Side-chain chemistry in a minibinder against ribosomal protein uS4

A protein surface rich in charged side chains is already well served by water, so a binder has to make up for whatever solvation it displaces. That is the problem at this largely helical site on small ribosomal subunit protein uS4 from Methanocorpusculum labreanum. All structures and effects on binding here are a prediction model's presumably reasonable guesses, not measurements.

Target sequence: MGYPGKNTKQYSSPKRRFEKSRIESERVLAITYGLRNKREIWRATEVLRKHRSGAREVLAMTSSIGEAPKTIARRDELVGTLQRYGLLGPDAAMDNILSLKVEDILERRLQTIVYRKGLARSPKQARQLITHGHIAINGQRVSVPSYMVSIAEEAGIMYYATSSLGDEANGERQRIMNQRA

Starting binder, 65 residues: DEEEELEEVIARTVMQLLLRTPVERRSPRFIRRRFENAIERLREHFPDRIVERAGAKVLAAIEAQ

A model of the two together, with the target as the first chain:
Amino acid sequence: MGYPGKNTKQYSSPKRRFEKSRIESERVLAITYGLRNKREIWRATEVLRKHRSGAREVLAMTSSIGEAPKTIARRDELVGTLQRYGLLGPDAAMDNILSLKVEDILERRLQTIVYRKGLARSPKQARQLITHGHIAINGQRVSVPSYMVSIAEEAGIMYYATSSLGDEANGERQRIMNQRA
Amino acid sequence: DEEEELEEVIARTVMQLLLRTPVERRSPRFIRRRFENAIERLREHFPDRIVERAGAKVLAAIEAQ
């Protein structure tokens, strides 16, 4: 038996307000990051949730058995992984994991980094370049826009060796360079 | 009220996009161009008044740094 009065249109319930705000936030994120659809946001949200869940597990272990070697090892593994992917700074603590936002995850997508490095004029073009095989990481072509880029990999992101965009005379390459990327 | 919520979501999202710019590419001119490009795309999908208000908030926050 439900409580319909909590969801009437005259009652501005927290559920309805949060749903509308979340829907608009997802739409803004998708447009801003050049995502194809909201599913890509939901996948990033799931990645975030998994990291936050791992942090809560470590905190629970610390509460029950203290800083035993097993607890410290689990913590260091989690923190180290997130630092490798640029989601945490070198001096970050467990509480910093709980402060992560979905935007932080979206920033580590290959699509986003290709755009930010100036290899594409827009996040949408970055997606197209990646899916069409124009982008390589350390010489290996990567065609997945949602590929999570580690800090070590960032410097190795470039045009794939046989891409026509590797030629500076290419008209589209010139247009990209003129965007002051 | 609903417009204020959308305005805040847009401002927060654009601000996060700009704050995540690599340090070596954070010249004021580069940040301003990214801001303008983001605002222009959002105008294609949201009311101009709301986007303009959100943009003003972001610009003020950038200049306060």
């Amino acid at each position: 038996m439900g409580y319909p009065g909590k969801n009437t249109k005259q009652y501005s319930s927290p559920k309805r307000r949060f749903e509308k705000s979340r829907i608009e936030s997802e739409r803004v994120l998708a447009i801003t990051y050049g995502l194809r659809n909201k599913r890509e946001i939901w996948r990033a949200t799931e990645v975030l949730r998994k990291h936050r869940s791992g942090a809560r597990e470590v905190l629970a272990m610390t509460s029950s058995i203290g800083e035993a070697p097993k607890t410290i090892a689990r913590r260091d593994e989690l923190v180290g992984t997130l630092q490798r992917y640029g989601l945490l700074g070198p001096d970050a603590a467990m509480d910093n994991i709980l402060s992560l936002k979905v935007e932080d995850i979206l920033e580590r997508r290959l699509q986003t980094i290709v755009y930010r490095k100036g290899l594409a004029r827009s996040p949408k073009q970055a997606r197209q370049l990646i899916t069409h095989g124009h982008i390589a990481i350390n010489g290996q072509r990567v065609s997945v826009p949602s590929y999570m880029v580690s800090i070590a990999e960032e410097a190795g992101i470039m045009y794939y060796a046989t891409s026509s965009l590797g030629d500076e005379a290419n008209g589209e390459r010139q247009r990209i360079m003129n965007q002051r990327a | 009220d609903e417009e204020e919520e959308l305005e805040e979501v847009i401002a927060r999202t654009v601000m996060q996009l700009l704050l995540r710019t690599p340090v070596e590419r954070r010249s004021p001119r580069f940040i301003r161009r990214r801001f303008e490009n983001a605002i222009e795309r959002l105008r294609e999908h949201f009311p101009d008044r709301i986007v303009e208000r959100a943009g003003a908030k972001v610009l003020a926050a950038i200049e306060a740094q």

Each mutant is built on and compared with the parent sequence, meaning the best design so far.

The binder is first modified through V9S, L17F and D48E, and its predicted affinity rises sharply. The starting design cannot be placed reliably on the target, but this one can. On binder helix 1, Ser9 hydrogen bonds to target Ser25, while Phe17 nestles against target Thr32, Tyr33, Tyr115 and Arg116, with a backbone hydrogen bond to Arg116. Glu48, on helix 3, makes no lasting contact. The credit cannot be divided among the mutations, and all three carry forward.

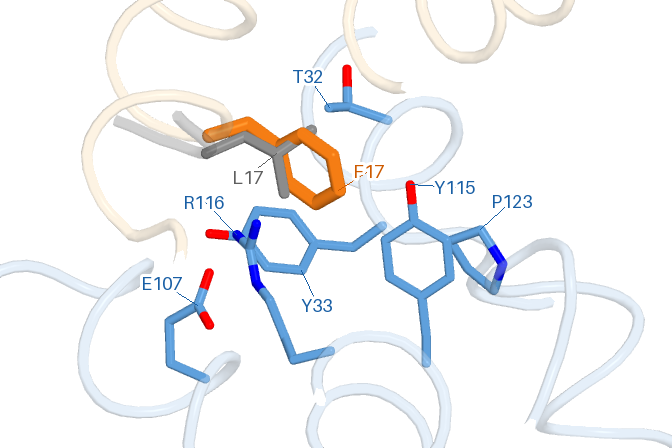
L17F among target Thr32, Tyr33, Tyr115 and Arg116, with the old side chain gray, the new one orange and target residues blue. Throughout, dashed lines are the polar contacts of just the one model drawn; the text goes by what most predictions agree on, which may be fewer bonds.

In this model, R20W appears to leave the binder far worse at binding. Arg20, on helix 1, forms a salt bridge with target Asp104 and lies against Glu103 and Glu107. Tryptophan still touches this acidic patch and hydrogen bonds to Glu107, but it has no positive charge, which probably explains the loss. Arg20 stays.

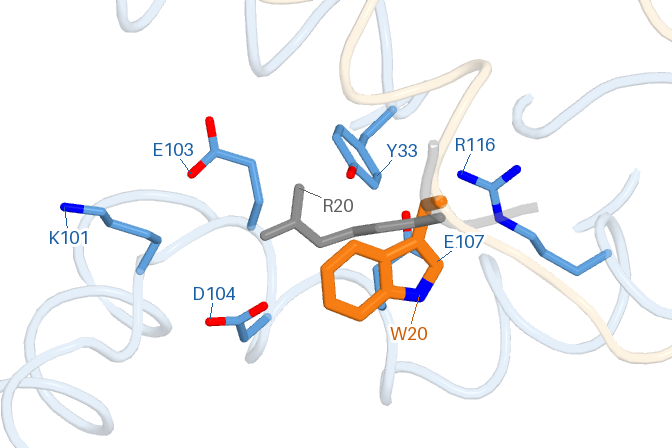
R20W beside target Glu103, Asp104, Glu107 and Arg116.

The modelled interaction of the T13L, F17E and R41W mutant loses much of its strength, and no reliable binding arrangement remains. In the parent sequence, Thr13 on helix 1 rests on target Val28, Leu29 and Thr32, and Arg41 on helix 2 hydrogen bonds to the target backbone at Ile31 and Thr32. Putting a carboxylate where Phe17 meets two tyrosines looks costly, but any of the three could be responsible. None is kept.

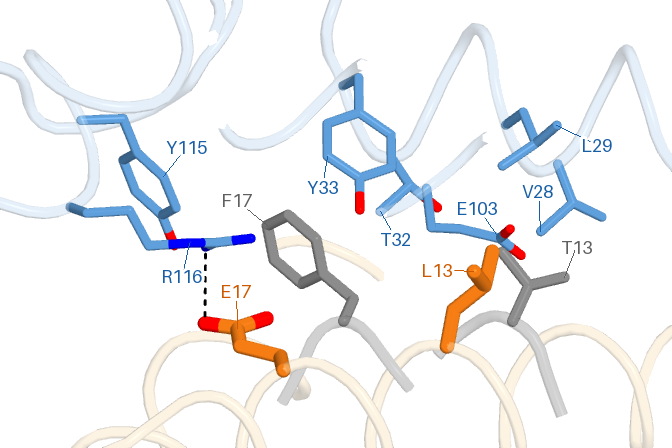
F17E and T13L near target Val28, Leu29, Thr32, Tyr33 and Tyr115.

Predicted affinity for the R34Q mutant goes up slightly. On helix 2, both residues contact and hydrogen bond to target Tyr115, but glutamine trades a bond to that residue's backbone for one to target Gln179. The new bond may help, as may having less positive charge near the target's arginines. Gln34 joins the parent sequence.

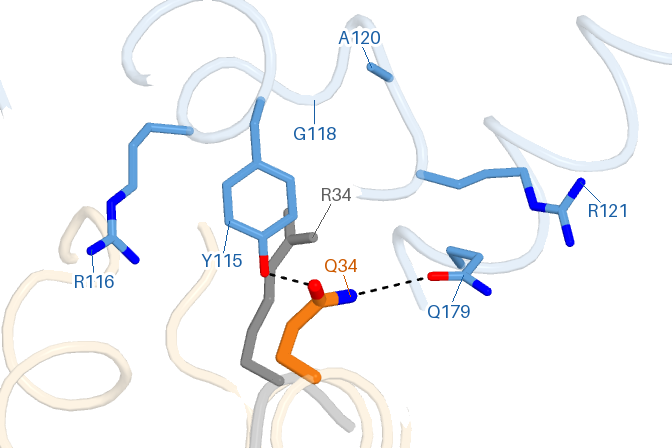
R34Q near target Tyr115, Arg116, Arg121 and Gln179.

As for H45W, this mutant is expected to bind much like the parent sequence. Either ring, at the end of helix 2, leans on target Ile31, and the binder's backbone keeps its hydrogen bond to target Arg27. The larger ring finds no new partner, and His45 stays.

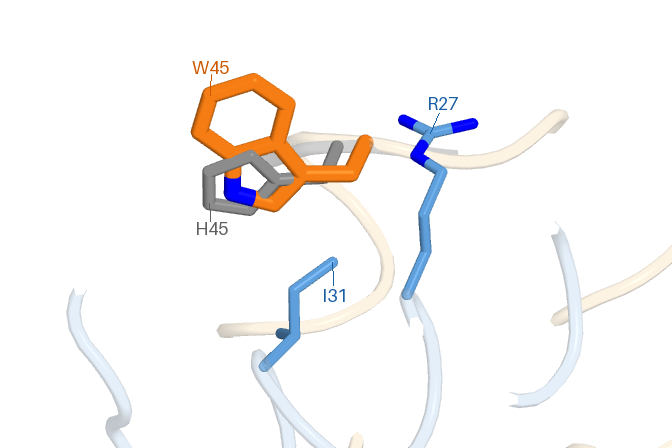
H45W beside target Arg27 and Ile31.

With S9E in place, computed binding falls steeply. Glutamate keeps the hydrogen bond to target Ser25 and adds packing against Ser25 and Val28, so the local contacts do not explain the drop. A charge beside valine may be costly to desolvate, and binder Arg33 and Arg41 each lose a bond to the target backbone. Ser9 is retained.

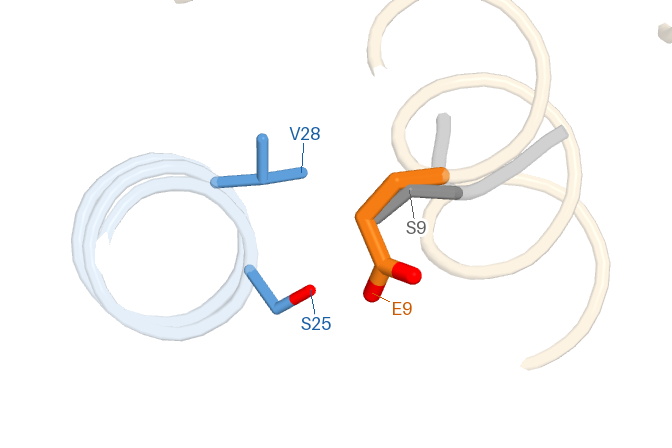
S9E beside target Ser25 and Val28.

The binder is next altered through F17N, and its predicted affinity drops a long way. Phe17 spans target Thr32, Tyr33, Tyr115, Arg116 and Pro123, whereas asparagine reaches only Thr32 and loses the backbone hydrogen bond to Arg116. A small polar amide seems a poor match for this partly aromatic surface, and Phe17 remains.

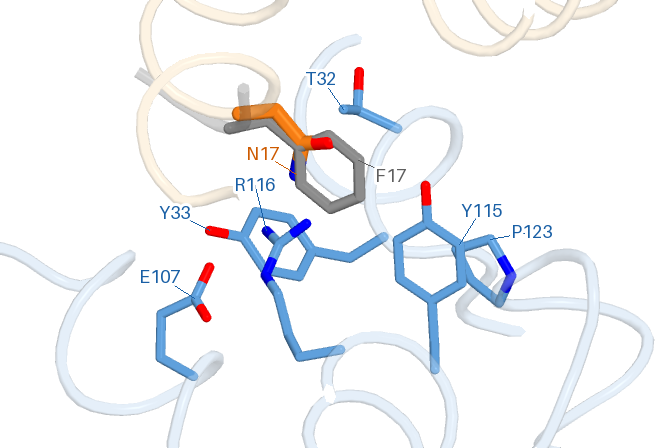
F17N among target Thr32, Tyr33, Tyr115, Arg116 and Pro123.

In the model, L6Y leaves the binder no better or worse at binding. Leu6, early in helix 1, only grazes target Glu24 and Val28. Tyrosine lies against Glu24 and hydrogen bonds to it, but such a bond may do little more than replace one to water. The mutation is dropped.

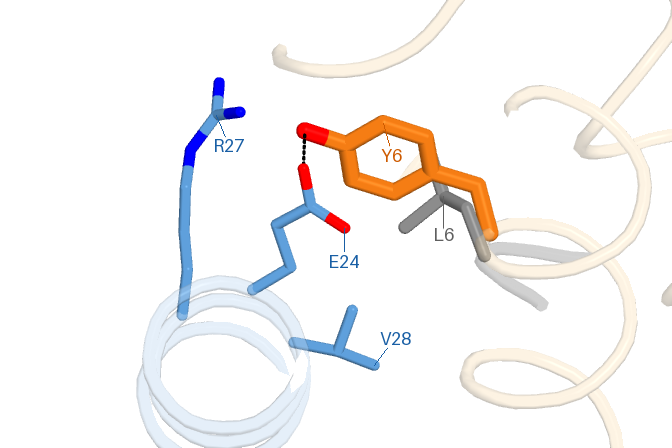
L6Y near target Glu24, Arg27 and Val28.

The interaction made by the F17L mutant keeps about the predicted strength of the parent sequence. Leucine holds on to target Thr32 and Tyr33 and the backbone bond to Arg116, though it gives up packing with Tyr115, Arg116 and Pro123. Set beside asparagine, this suggests that hydrophobic character matters here. With nothing gained, Phe17 stays.

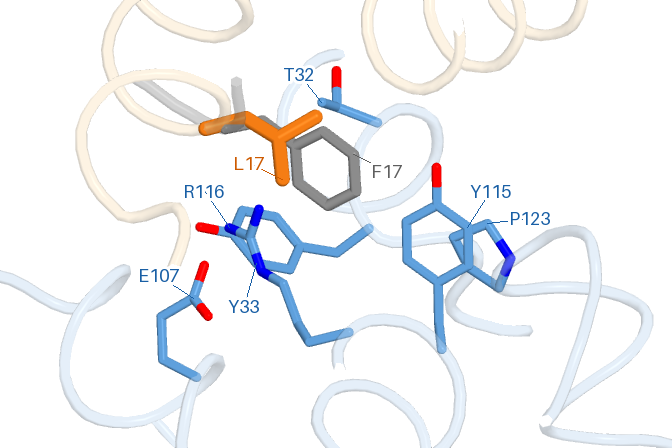
F17L among target Thr32, Tyr33, Tyr115, Arg116 and Pro123.

Predicted affinity for the N37D mutant stays about the same. Asn37, on helix 2, brushes target Arg121 and Gln179, and aspartate makes equally faint contact with Ser122 and Pro123. The new charge forms no salt bridge, which may be why it adds nothing. Asn37 is kept.

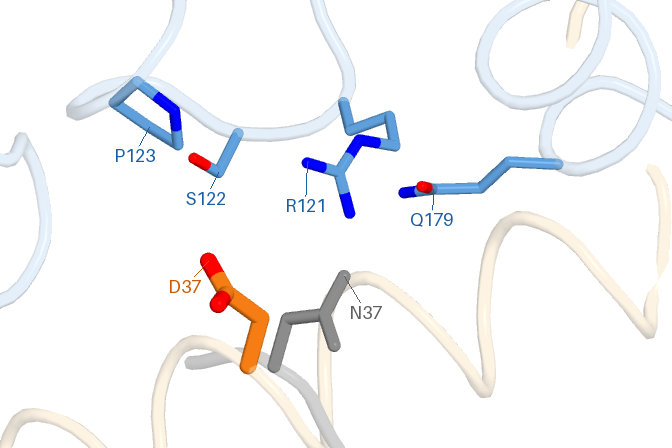
N37D near target Arg121, Ser122, Pro123 and Gln179.

As for R25F, the mutant is predicted to bind more tightly. Arg25, in the loop between binder helices 1 and 2, sits close to the like charge of target Arg180. Phenylalanine instead lies against target Lys117, Gly118 and Arg180. It probably both relieves repulsion and uses the nonpolar stems of those long basic side chains. Phe25 enters the parent sequence.

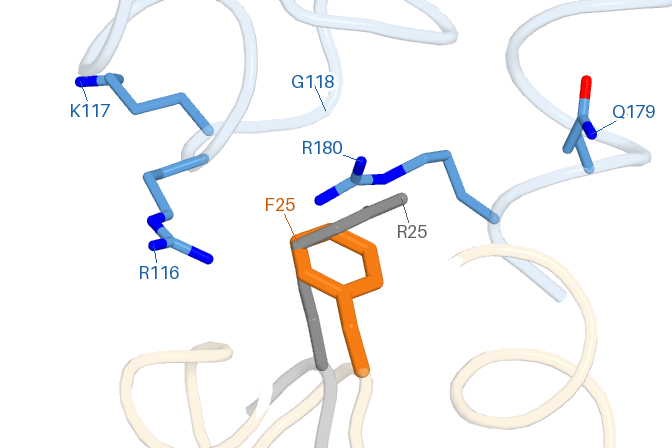
R25F beside target Lys117, Gly118 and Arg180.

With Q16E in place, modelled binding stays level. Gln16, on helix 1, has no consistent partner on the target. Glutamate gains a salt bridge to target Lys101 but also approaches Glu103, so attraction and repulsion may cancel. Gln16 remains.

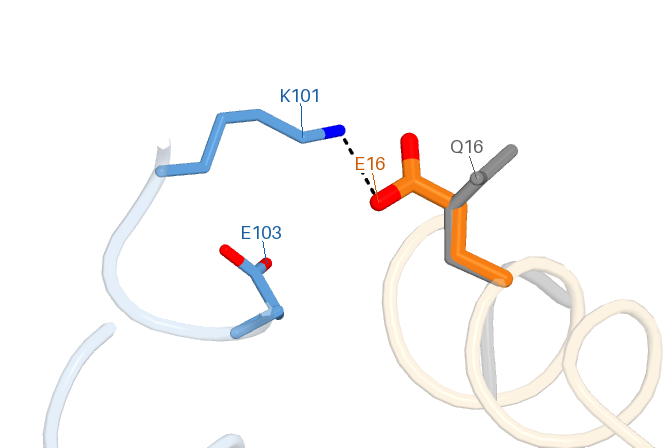
Q16E near target Lys101 and Glu103.

The binder is modified through S9E, T13L and F25R together, and its predicted affinity falls slightly. Glu9 still bonds to target Ser25, and Leu13 keeps Val28 and Leu29 while exchanging Thr32 for Ser25. Arg25 bonds to the target backbone at Tyr115 and Arg116 but again lies near Arg180. The loss is surprisingly mild given S9E alone and the reversal of R25F. Leu13 might compensate, but it is never tested by itself. The parent sequence is unchanged.

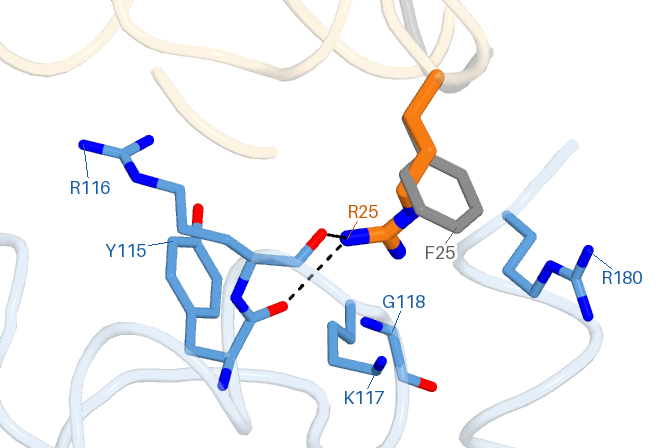
F25R near target Tyr115, Arg116, Lys117 and Arg180.

In this model, F17L, now alongside Phe25, appears to leave the binder worse at binding. Leucine gives up the same packing as before, but this time binder Phe25 and Phe30 also lose contact with target Arg180, and Ser9 loses its bond to target Ser25. The larger ring may help seat these other contacts, so a mutation tolerated in one background need not be in another. Phe17 is kept.

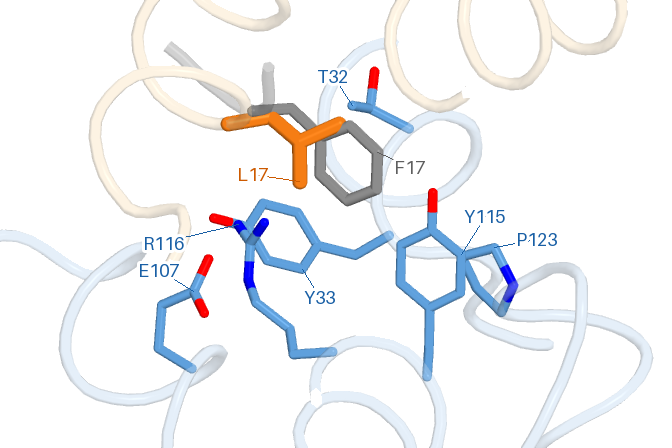
F17L with target Thr32, Tyr33, Tyr115, Arg116 and Pro123.

The computed interaction of the F30Q mutant gains a little strength over the parent sequence. Phe30, on helix 2, rests against target Arg180, whereas glutamine hydrogen bonds to that residue's backbone and touches Ala181. An amide may better suit the backbone groups at the end of the target chain, although other contacts shift too: binder Arg33 gains a bond to the backbone of target Asn178, and Gln34 lets go of target Tyr115. Gln30 is carried forward.

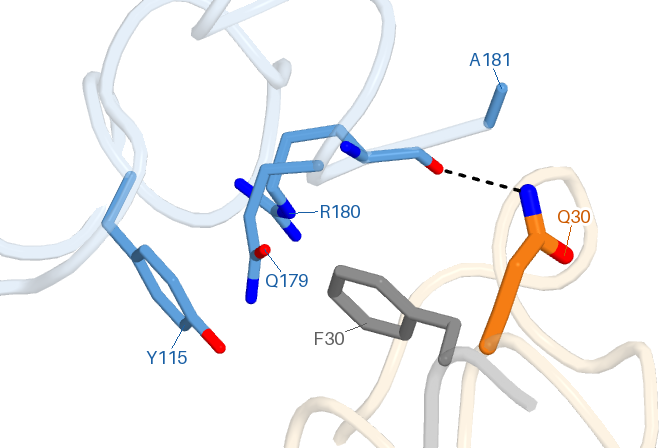
F30Q near target Gln179, Arg180 and Ala181.

The best design overall carries V9S, L17F, R25F, F30Q, R34Q and D48E. Its interface is modelled with confidence, and it is predicted to bind far better than the start.

Final sequence: DEEEELEESIARTVMQFLLRTPVEFRSPRQIRRQFENAIERLREHFPERIVERAGAKVLAAIEAQ

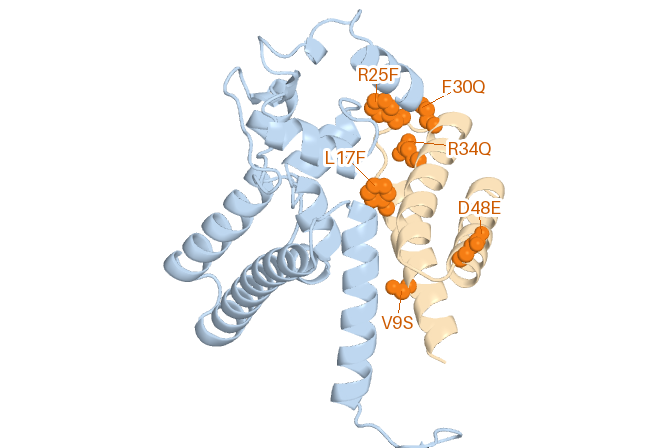
The whole final complex, with the target pale blue, the binder pale orange and side chains that differ from the start as orange spheres.

The predictions favor a hydrophobic center with well-matched polar groups around it. Binder position 17 wants a large nonpolar side chain against target Thr32, Tyr33 and Tyr115, with phenylalanine more dependable than leucine. Position 20 favors a positive charge facing target Asp104, and position 25 favors an aromatic ring over arginine beside target Lys117 and Arg180. Small, neutral serine suits position 9, and glutamine offers slight gains at 30 and 34. Binder Ile10, Thr13, Leu42 and Phe46 cover the patch around target Val28, while Arg29, Arg33 and Arg41 bond to the target backbone, though none of these is tested alone.

The predictions argue against a polar residue at binder position 17, glutamate at 9, losing the charge at 20, and a positive charge at 25. Added bulk at 6 or 45 and added negative charge at 16 or 37 bring no expected benefit, even when a new hydrogen bond or salt bridge appears.